# Tuning a minibinder against a bacterial SIS domain protein

The binder covers a mostly helical patch on a bacterial SIS domain-containing protein, where nonpolar side chains lie among charged and polar ones. It has 64 residues and meets this surface mainly with its second and third helices.

Target sequence: MLKIQMNKELLWIKKSIEQRNQLCRDFFQQEAFRLAQMSQKIAERFLDGAKILAFGKGQAVTDAQHIAVEFVHPVIVGKRALPALDISVDFTHWLKVLCSSKDIVFGFSPLEEDSAVKEALQWAYSRGAMTFSLPGKDGSYALCSPTTDPWVFQEIVEMLYHMLWETVHLFF

Starting binder: MSREEFEEIIALLNELIESGDNEAFIFLLPYAYRELQAGGYSEEEHKELRDVLYEFIAVNEAKQ

Co-folded model of the target and the binder:
Amino acid sequence: MLKIQMNKELLWIKKSIEQRNQLCRDFFQQEAFRLAQMSQKIAERFLDGAKILAFGKGQAVTDAQHIAVEFVHPVIVGKRALPALDISVDFTHWLKVLCSSKDIVFGFSPLEEDSAVKEALQWAYSRGAMTFSLPGKDGSYALCSPTTDPWVFQEIVEMLYHMLWETVHLFF
Amino acid sequence: MSREEFEEIIALLNELIESGDNEAFIFLLPYAYRELQAGGYSEEEHKELRDVLYEFIAVNEAKQ
């Protein structure tokens, strides 16, 4: 009885791990080309004097903090620091003061796009900035979540901006 | 990494471009870059990796 129950739980866990792995593989198989294109465009904007402005809502504030630290304080020797700011605290006001038309703007929401984040991204896009809606439907890059699990979604977003950060540096 | 090892990585990246294994490509490329940087910076090898990324973009643009 107990041994049979343990085997069912182990099979369920293994299946769940495989489903998560397959989700990630399928997502990046689908998105790799777009992300490579974005990395080239980000690099071009940096060469033109751009900065990253990142902001988030709820748990996604940590993504804005993380992407900013990644670009400013590279952990890998030989990579240059690139200008980036987390403006999550009062982001609407900071965006209006700091955003130029050459800049790169990242808006992070937990699973469904927050309306204030969406409005701020739309404003930045209308001003010429390159915008990342993570998630969202509009802008230079808009991510439709491949999952309904907010933790898996946040992990995918983290892999995405780590990949962008590293591939951007190849262009310098 | 040795020049021979680097050439093997470039060959693998090009095979991934040809086969359309985009997921493997986009994850292998940054790992290759980290290995190059850990072994010391080479501007020529850096350019070779960048050119592979340009090729990935070009091949996939042609499929659109």

All structures and binding outcomes here are predictions from modelling, not measurements. Each round mutates the template, meaning the best binder so far, and compares the variant with it.

## Round 1: Glu23Phe

Problem: What is the predicted effect of Glu23Phe on binding?

Solution: Positive, and this variant becomes the template. In binder helix 2, Glu23 lies against the target's Arg25, Phe28 and Gln29, with a backbone hydrogen bond to Gln29. Phenylalanine keeps all this and reaches Cys24 too, probably covering nonpolar surface better than a charged side chain can.

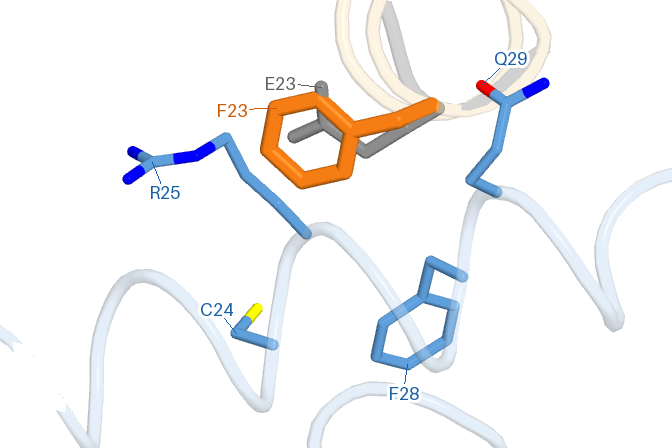
Glu23Phe beside the target's Cys24, Arg25, Phe28 and Gln29, with the old side chain gray, the new one orange and target residues blue. Throughout, dashed lines are the polar contacts of just the one model drawn; the text goes by what most predictions agree on, which may be fewer bonds.

## Round 2: Tyr33Trp

Problem: Does Tyr33Trp leave predicted binding increased, decreased or unchanged?

Solution: Essentially unchanged, so the template stays. Both rings at this helix 2 position rest on the target's His169 and Leu170. Tryptophan gives up tyrosine's contact with the target's Lys79, apparently at little cost.

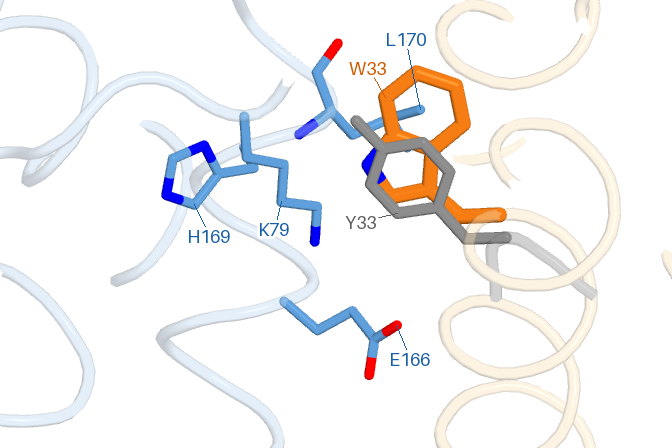
Tyr33Trp with the target's Lys79, Glu166, His169 and Leu170.

## Round 3: Asn22Phe, Ile26Leu, Arg50Asn, Phe56Ser

Problem: If I introduce Asn22Phe, Ile26Leu, Arg50Asn and Phe56Ser together, does predicted binding go down?

Solution: Yes, it drops sharply, and the set is discarded. In the template, Asn22 and Ile26 meet the target's Gln29, Ala32 and Met163, while Arg50 and Phe56 in helix 3 cover its Leu170, Phe171, Ala32, Phe33 and Ala36. Shrinking the helix 3 pair plausibly strips away packing, but the variant cannot be placed reliably and no single mutation can be blamed.

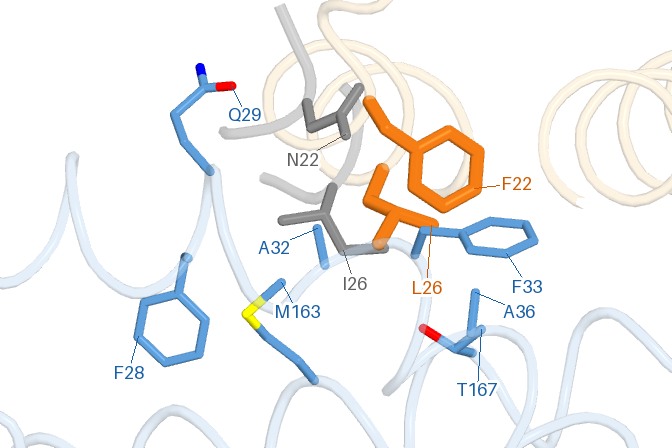
Ile26Leu and Asn22Phe with target residues including Phe28, Gln29, Ala32 and Met163.

## Round 4: Phe27Tyr

Problem: How is Phe27Tyr predicted to fare against the template?

Solution: It fares worse and is dropped. Phe27, in helix 2, nestles against the target's Phe28 and Met159. Tyrosine makes no lasting contact, and the binder's Phe23 also loses the target's Cys24. The added hydroxyl may fit poorly in this greasy spot.

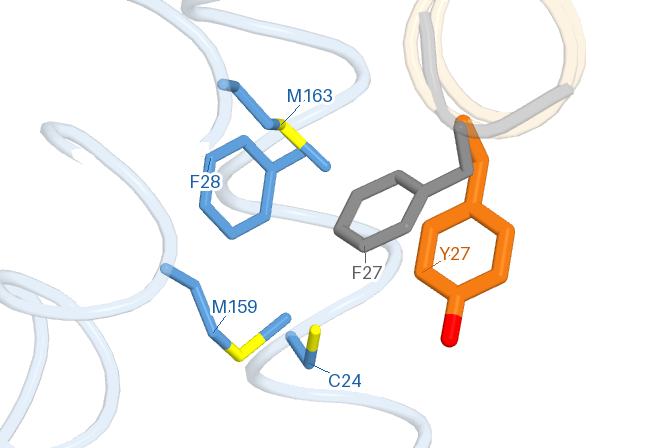
Phe27Tyr with the target's Cys24, Phe28, Met159 and Met163.

## Round 5: Phe23Tyr

Problem: Claim: Phe23Tyr improves predicted binding. Agree or disagree?

Solution: Disagree; it is about equal, and Phe23 stays. Tyrosine preserves the contacts with the target's Cys24, Arg25, Phe28 and Gln29, including the backbone hydrogen bond. This site seems to have room for a hydroxyl.

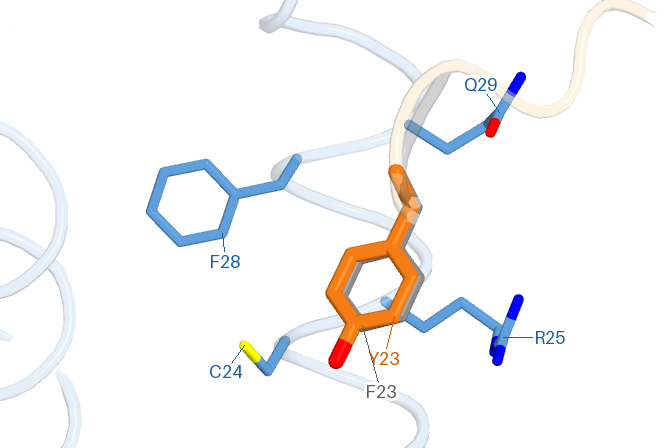
Phe23Tyr with the target's Cys24, Arg25, Phe28 and Gln29.

## Round 6: Phe23Ile

Problem: Phe23Ile: keep or toss, going by predicted binding?

Solution: Toss; it worsens greatly. Isoleucine still touches the target's Arg25, Phe28 and Gln29, but loses Cys24 and the backbone hydrogen bond to Gln29. Glutamate, phenylalanine and tyrosine all hold that bond, so isoleucine's branching next to the backbone may be the trouble. Being hydrophobic is evidently not enough.

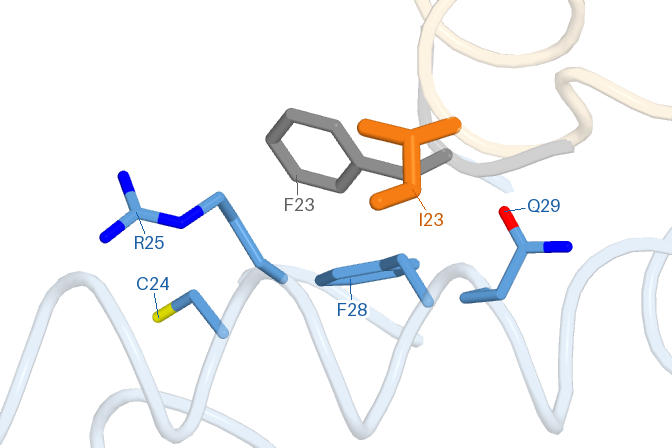
Phe23Ile with the target's Cys24, Arg25, Phe28 and Gln29.

## Round 7: Arg50Tyr

Problem: What is the modelled effect of Arg50Tyr on binding?

Solution: Negative, so Arg50 stays. From helix 3, arginine lies along the target's Leu170 and Phe171 and hydrogen-bonds to the Leu170 backbone. Tyrosine retains only Phe171, which the binder's Tyr54 now stops touching. A rigid ring probably cannot replace a flexible chain with a hydrogen-bonding tip.

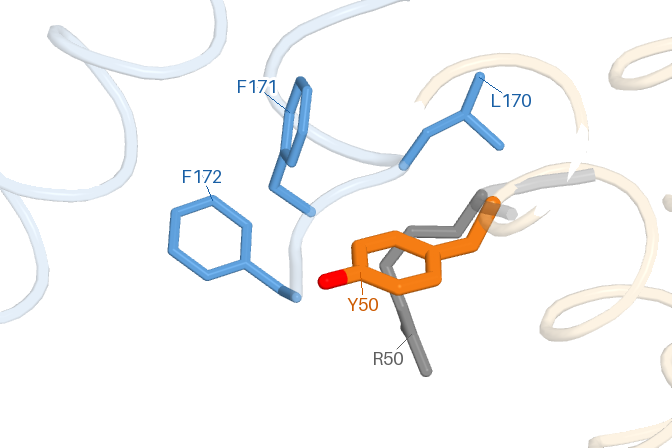
Arg50Tyr with the target's Leu170, Phe171 and Phe172.

## Round 8: Gln37Ser

Problem: Classify predicted binding after Gln37Ser as increased, decreased or unchanged.

Solution: Unchanged, near enough, and the template stands. The binder's Gln37, in helix 2, leans on the target's loop residue Lys79. Serine hydrogen-bonds to that lysine instead, in what looks like an even trade.

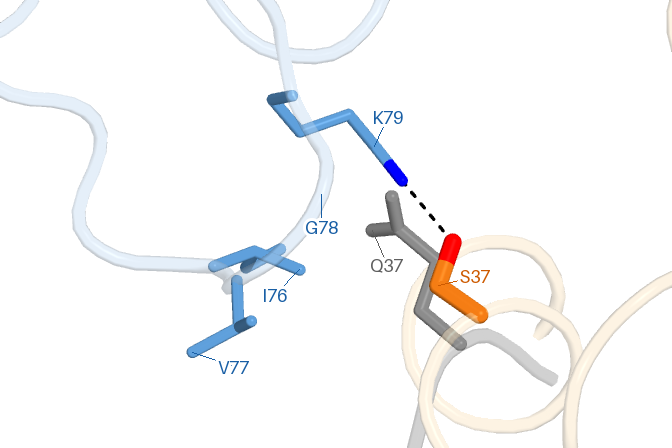
Gln37Ser with the target's Ile76, Val77, Gly78 and Lys79.

## Round 9: Pro30Val

Problem: So if I introduce Pro30Val, is binding expected to go down?

Solution: No, it goes up, making this the new template. Proline touches only the target's Glu166, whereas valine also reaches Met163. The added nonpolar contact may explain the gain, as may restoring to helix 2 a backbone hydrogen-bond donor that proline lacks.

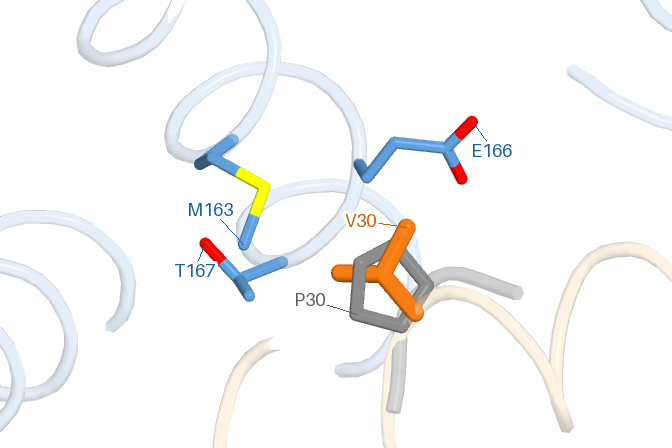
Pro30Val with the target's Met163, Glu166 and Thr167.

## Round 10: Phe27Ile

Problem: How does Phe27Ile compare with the template in predicted binding?

Solution: It does worse, so Phe27 remains. Phenylalanine here spans the target's Phe28 and Met163, while isoleucine reaches only Met163. Tyrosine also loses Phe28, which suggests that this site prefers a plain aromatic ring.

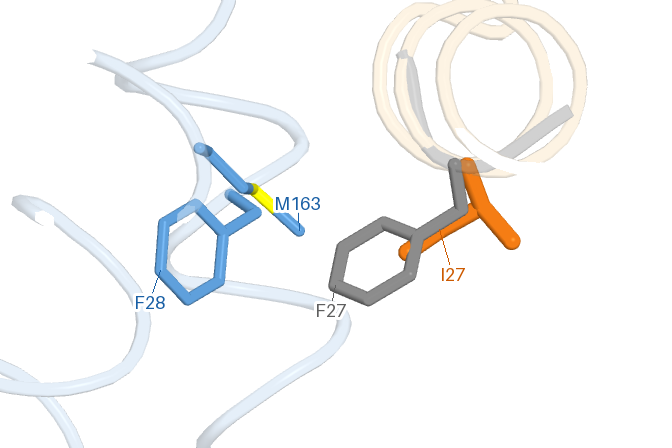
Phe27Ile with the target's Phe28 and Met163.

## Round 11: Gln37Leu

Problem: Claim: the Gln37Leu variant is a better binder in the model. Agree or disagree?

Solution: Disagree; the two are about level, and glutamine stays. The binder's Gln37 now touches the target's Ile76 and Lys79. Leucine keeps only Ile76, while the binder's Tyr33 switches from packing against Lys79 to hydrogen-bonding with it. With serine also tolerated, position 37 appears undemanding.

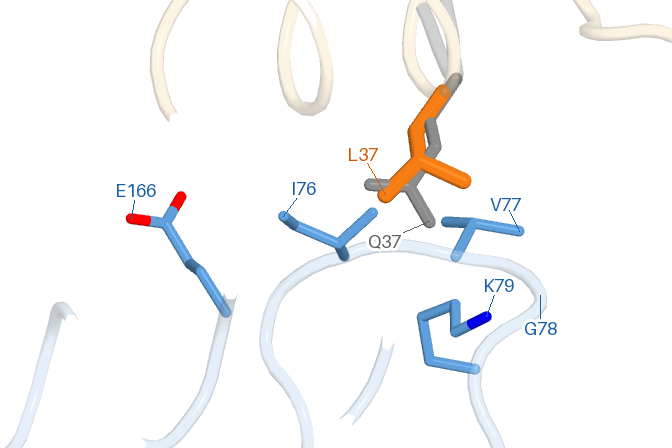
Gln37Leu with target residues including Ile76, Lys79 and Glu166.

## Round 12: Arg34Gln

Problem: Arg34Gln: keep or toss, on the binding prediction?

Solution: Either; binding is little affected, so the template is unchanged. Arg34, in helix 2, touches the target's Ile76 and forms a salt bridge with Glu166. Glutamine loses Ile76 but stays against Glu166 with a neutral hydrogen bond, so the charge seems dispensable.

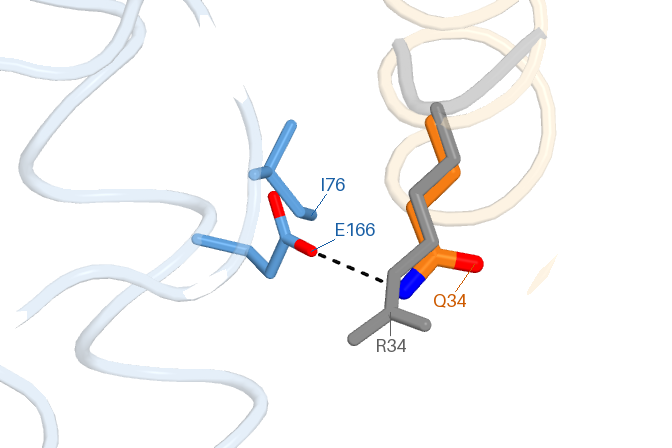
Arg34Gln with the target's Ile76 and Glu166.

## Round 13: Asn22Asp, Phe27Ile, Leu53Ile, Phe56Val

Problem: What is the predicted effect of combining Asn22Asp, Phe27Ile, Leu53Ile and Phe56Val?

Solution: Strongly negative, and none is kept. The template's Asn22, Phe27, Leu53 and Phe56 span the target from Gln29 and Phe33 to Leu170 and Phe171. The variant has no dependable docked structure in which to trace new contacts. Phe27Ile is unfavorable alone, and shrinking Phe56 may add to the loss, but the shares cannot be separated.

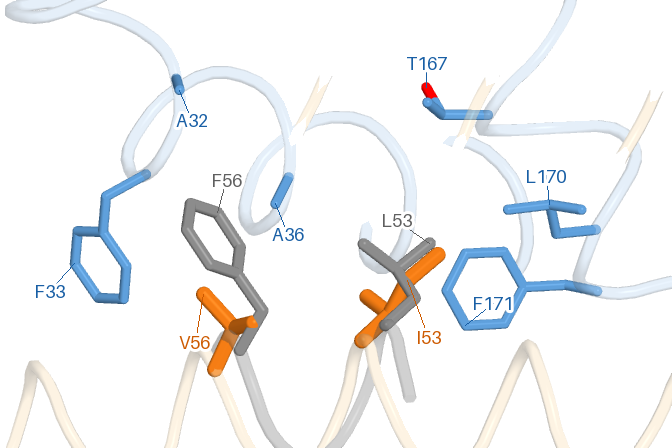
Leu53Ile and Phe56Val with the target's Ala32, Phe33, Ala36, Thr167, Leu170 and Phe171.

## Round 14: Glu15Arg

Problem: Is modelled binding increased, decreased or unchanged by Glu15Arg?

Solution: Effectively unchanged, and Glu15 stays. Neither side chain at this helix 1 position holds a contact with the target, which probably explains why reversing the charge matters so little.

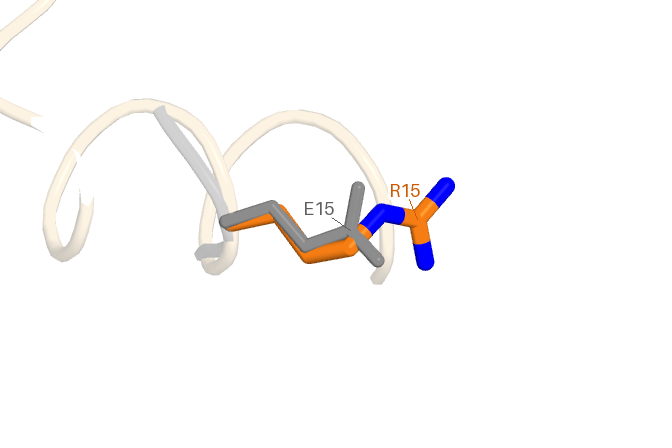
Glu15Arg, with no target residue near enough to be drawn.

## Round 15: Ile10Val, Ala24Thr, Tyr33Trp, Arg34Gln

Problem: If I introduce Ile10Val, Ala24Thr, Tyr33Trp and Arg34Gln, does predicted binding fall?

Solution: No, it rises, and all four enter the template. Binder positions 10 (helix 1) and 24 (helix 2) have no stable target contact before or after. Trp33 gives up the target's Lys79, keeps His169 and Leu170, and gains Glu166, moving its hydrogen bond from the His169 backbone to that of Glu166. Gln34 again loses Ile76 and swaps its salt bridge for a hydrogen bond to Glu166.

Tyr33Trp and Arg34Gln are each neutral alone on earlier templates. They may cooperate around the target's Glu166, but the gain can be credited only to the whole set.

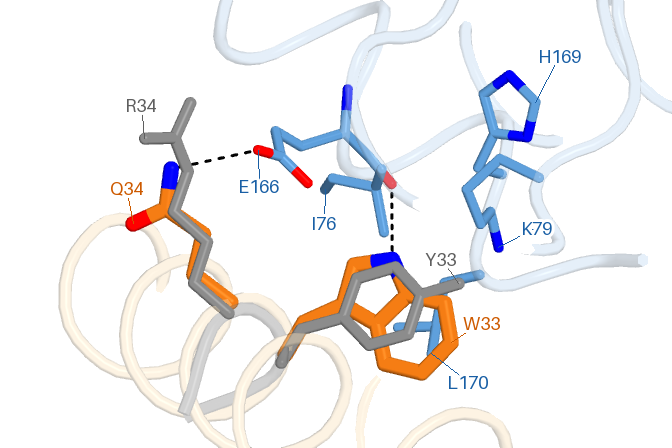
Tyr33Trp and Arg34Gln with the target's Ile76, Lys79, Glu166, His169 and Leu170.

## Round 16: Ile26Met

Problem: How is Ile26Met expected to fare beside the template?

Solution: About equally, so Ile26 stays. From helix 2, isoleucine touches the target's Ala32, Leu35 and Met163. Methionine keeps only Ala32, and the binder's Val30 loses Met163 as well. The contacts do not explain why this costs so little.

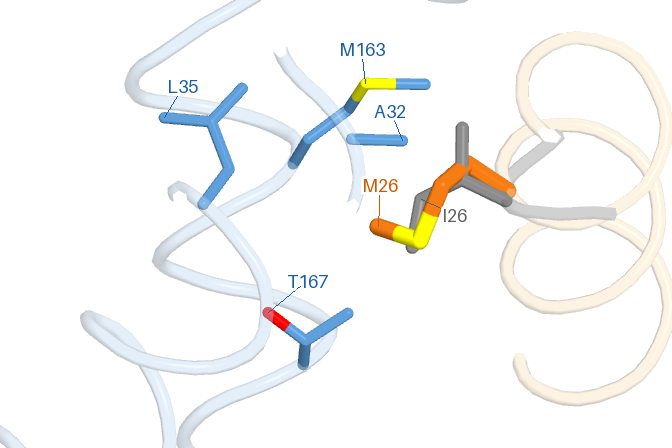
Ile26Met with the target's Ala32, Leu35, Met163 and Thr167.

## What this target wants

The best design comes from round 15 and carries Ile10Val, Glu23Phe, Ala24Thr, Pro30Val, Tyr33Trp and Arg34Gln. It is predicted to bind far better than the start, with a confidently modelled interface.

Final binder: MSREEFEEIVALLNELIESGDNFTFIFLLVYAWQELQAGGYSEEEHKELRDVLYEFIAVNEAKQ

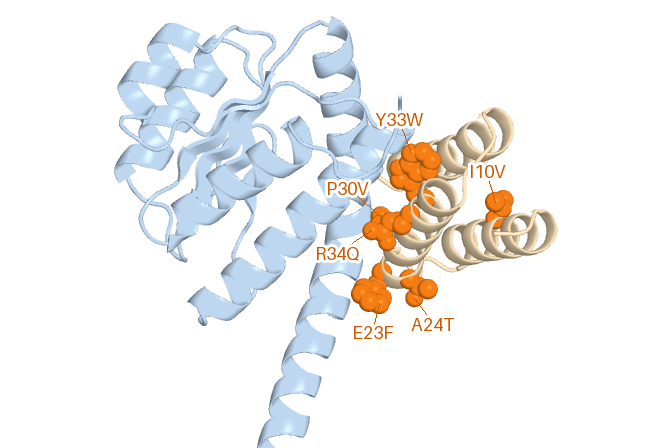
The final complex, with the target pale blue, the binder pale orange and side chains that differ from the start as orange spheres.

In binder helix 2, the predictions favor phenylalanine or tyrosine at 23 and phenylalanine at 27, both against the target's Phe28, with the backbone hydrogen bond to its Gln29 intact. They prefer valine to proline at 30, beside the target's Met163, and accept isoleucine or methionine at 26. An aromatic ring at 33 and a hydrogen-bond donor at 34 suit the target's stretch from Glu166 to Leu170. Binder positions 15 and 37 look permissive.

In helix 3, the predictions favor arginine over tyrosine at 50, where it bonds to the target's Leu170 backbone. The binder's Leu53 covers the target's Leu170 and Phe171, and its Phe56 covers Ala32, Phe33 and Ala36. Large nonpolar side chains seem appropriate at both, though neither is tested alone.

The changes to avoid, by these predictions, are isoleucine at 23, tyrosine or isoleucine at 27, tyrosine at 50, and combinations that shrink Phe56 while altering other interface residues.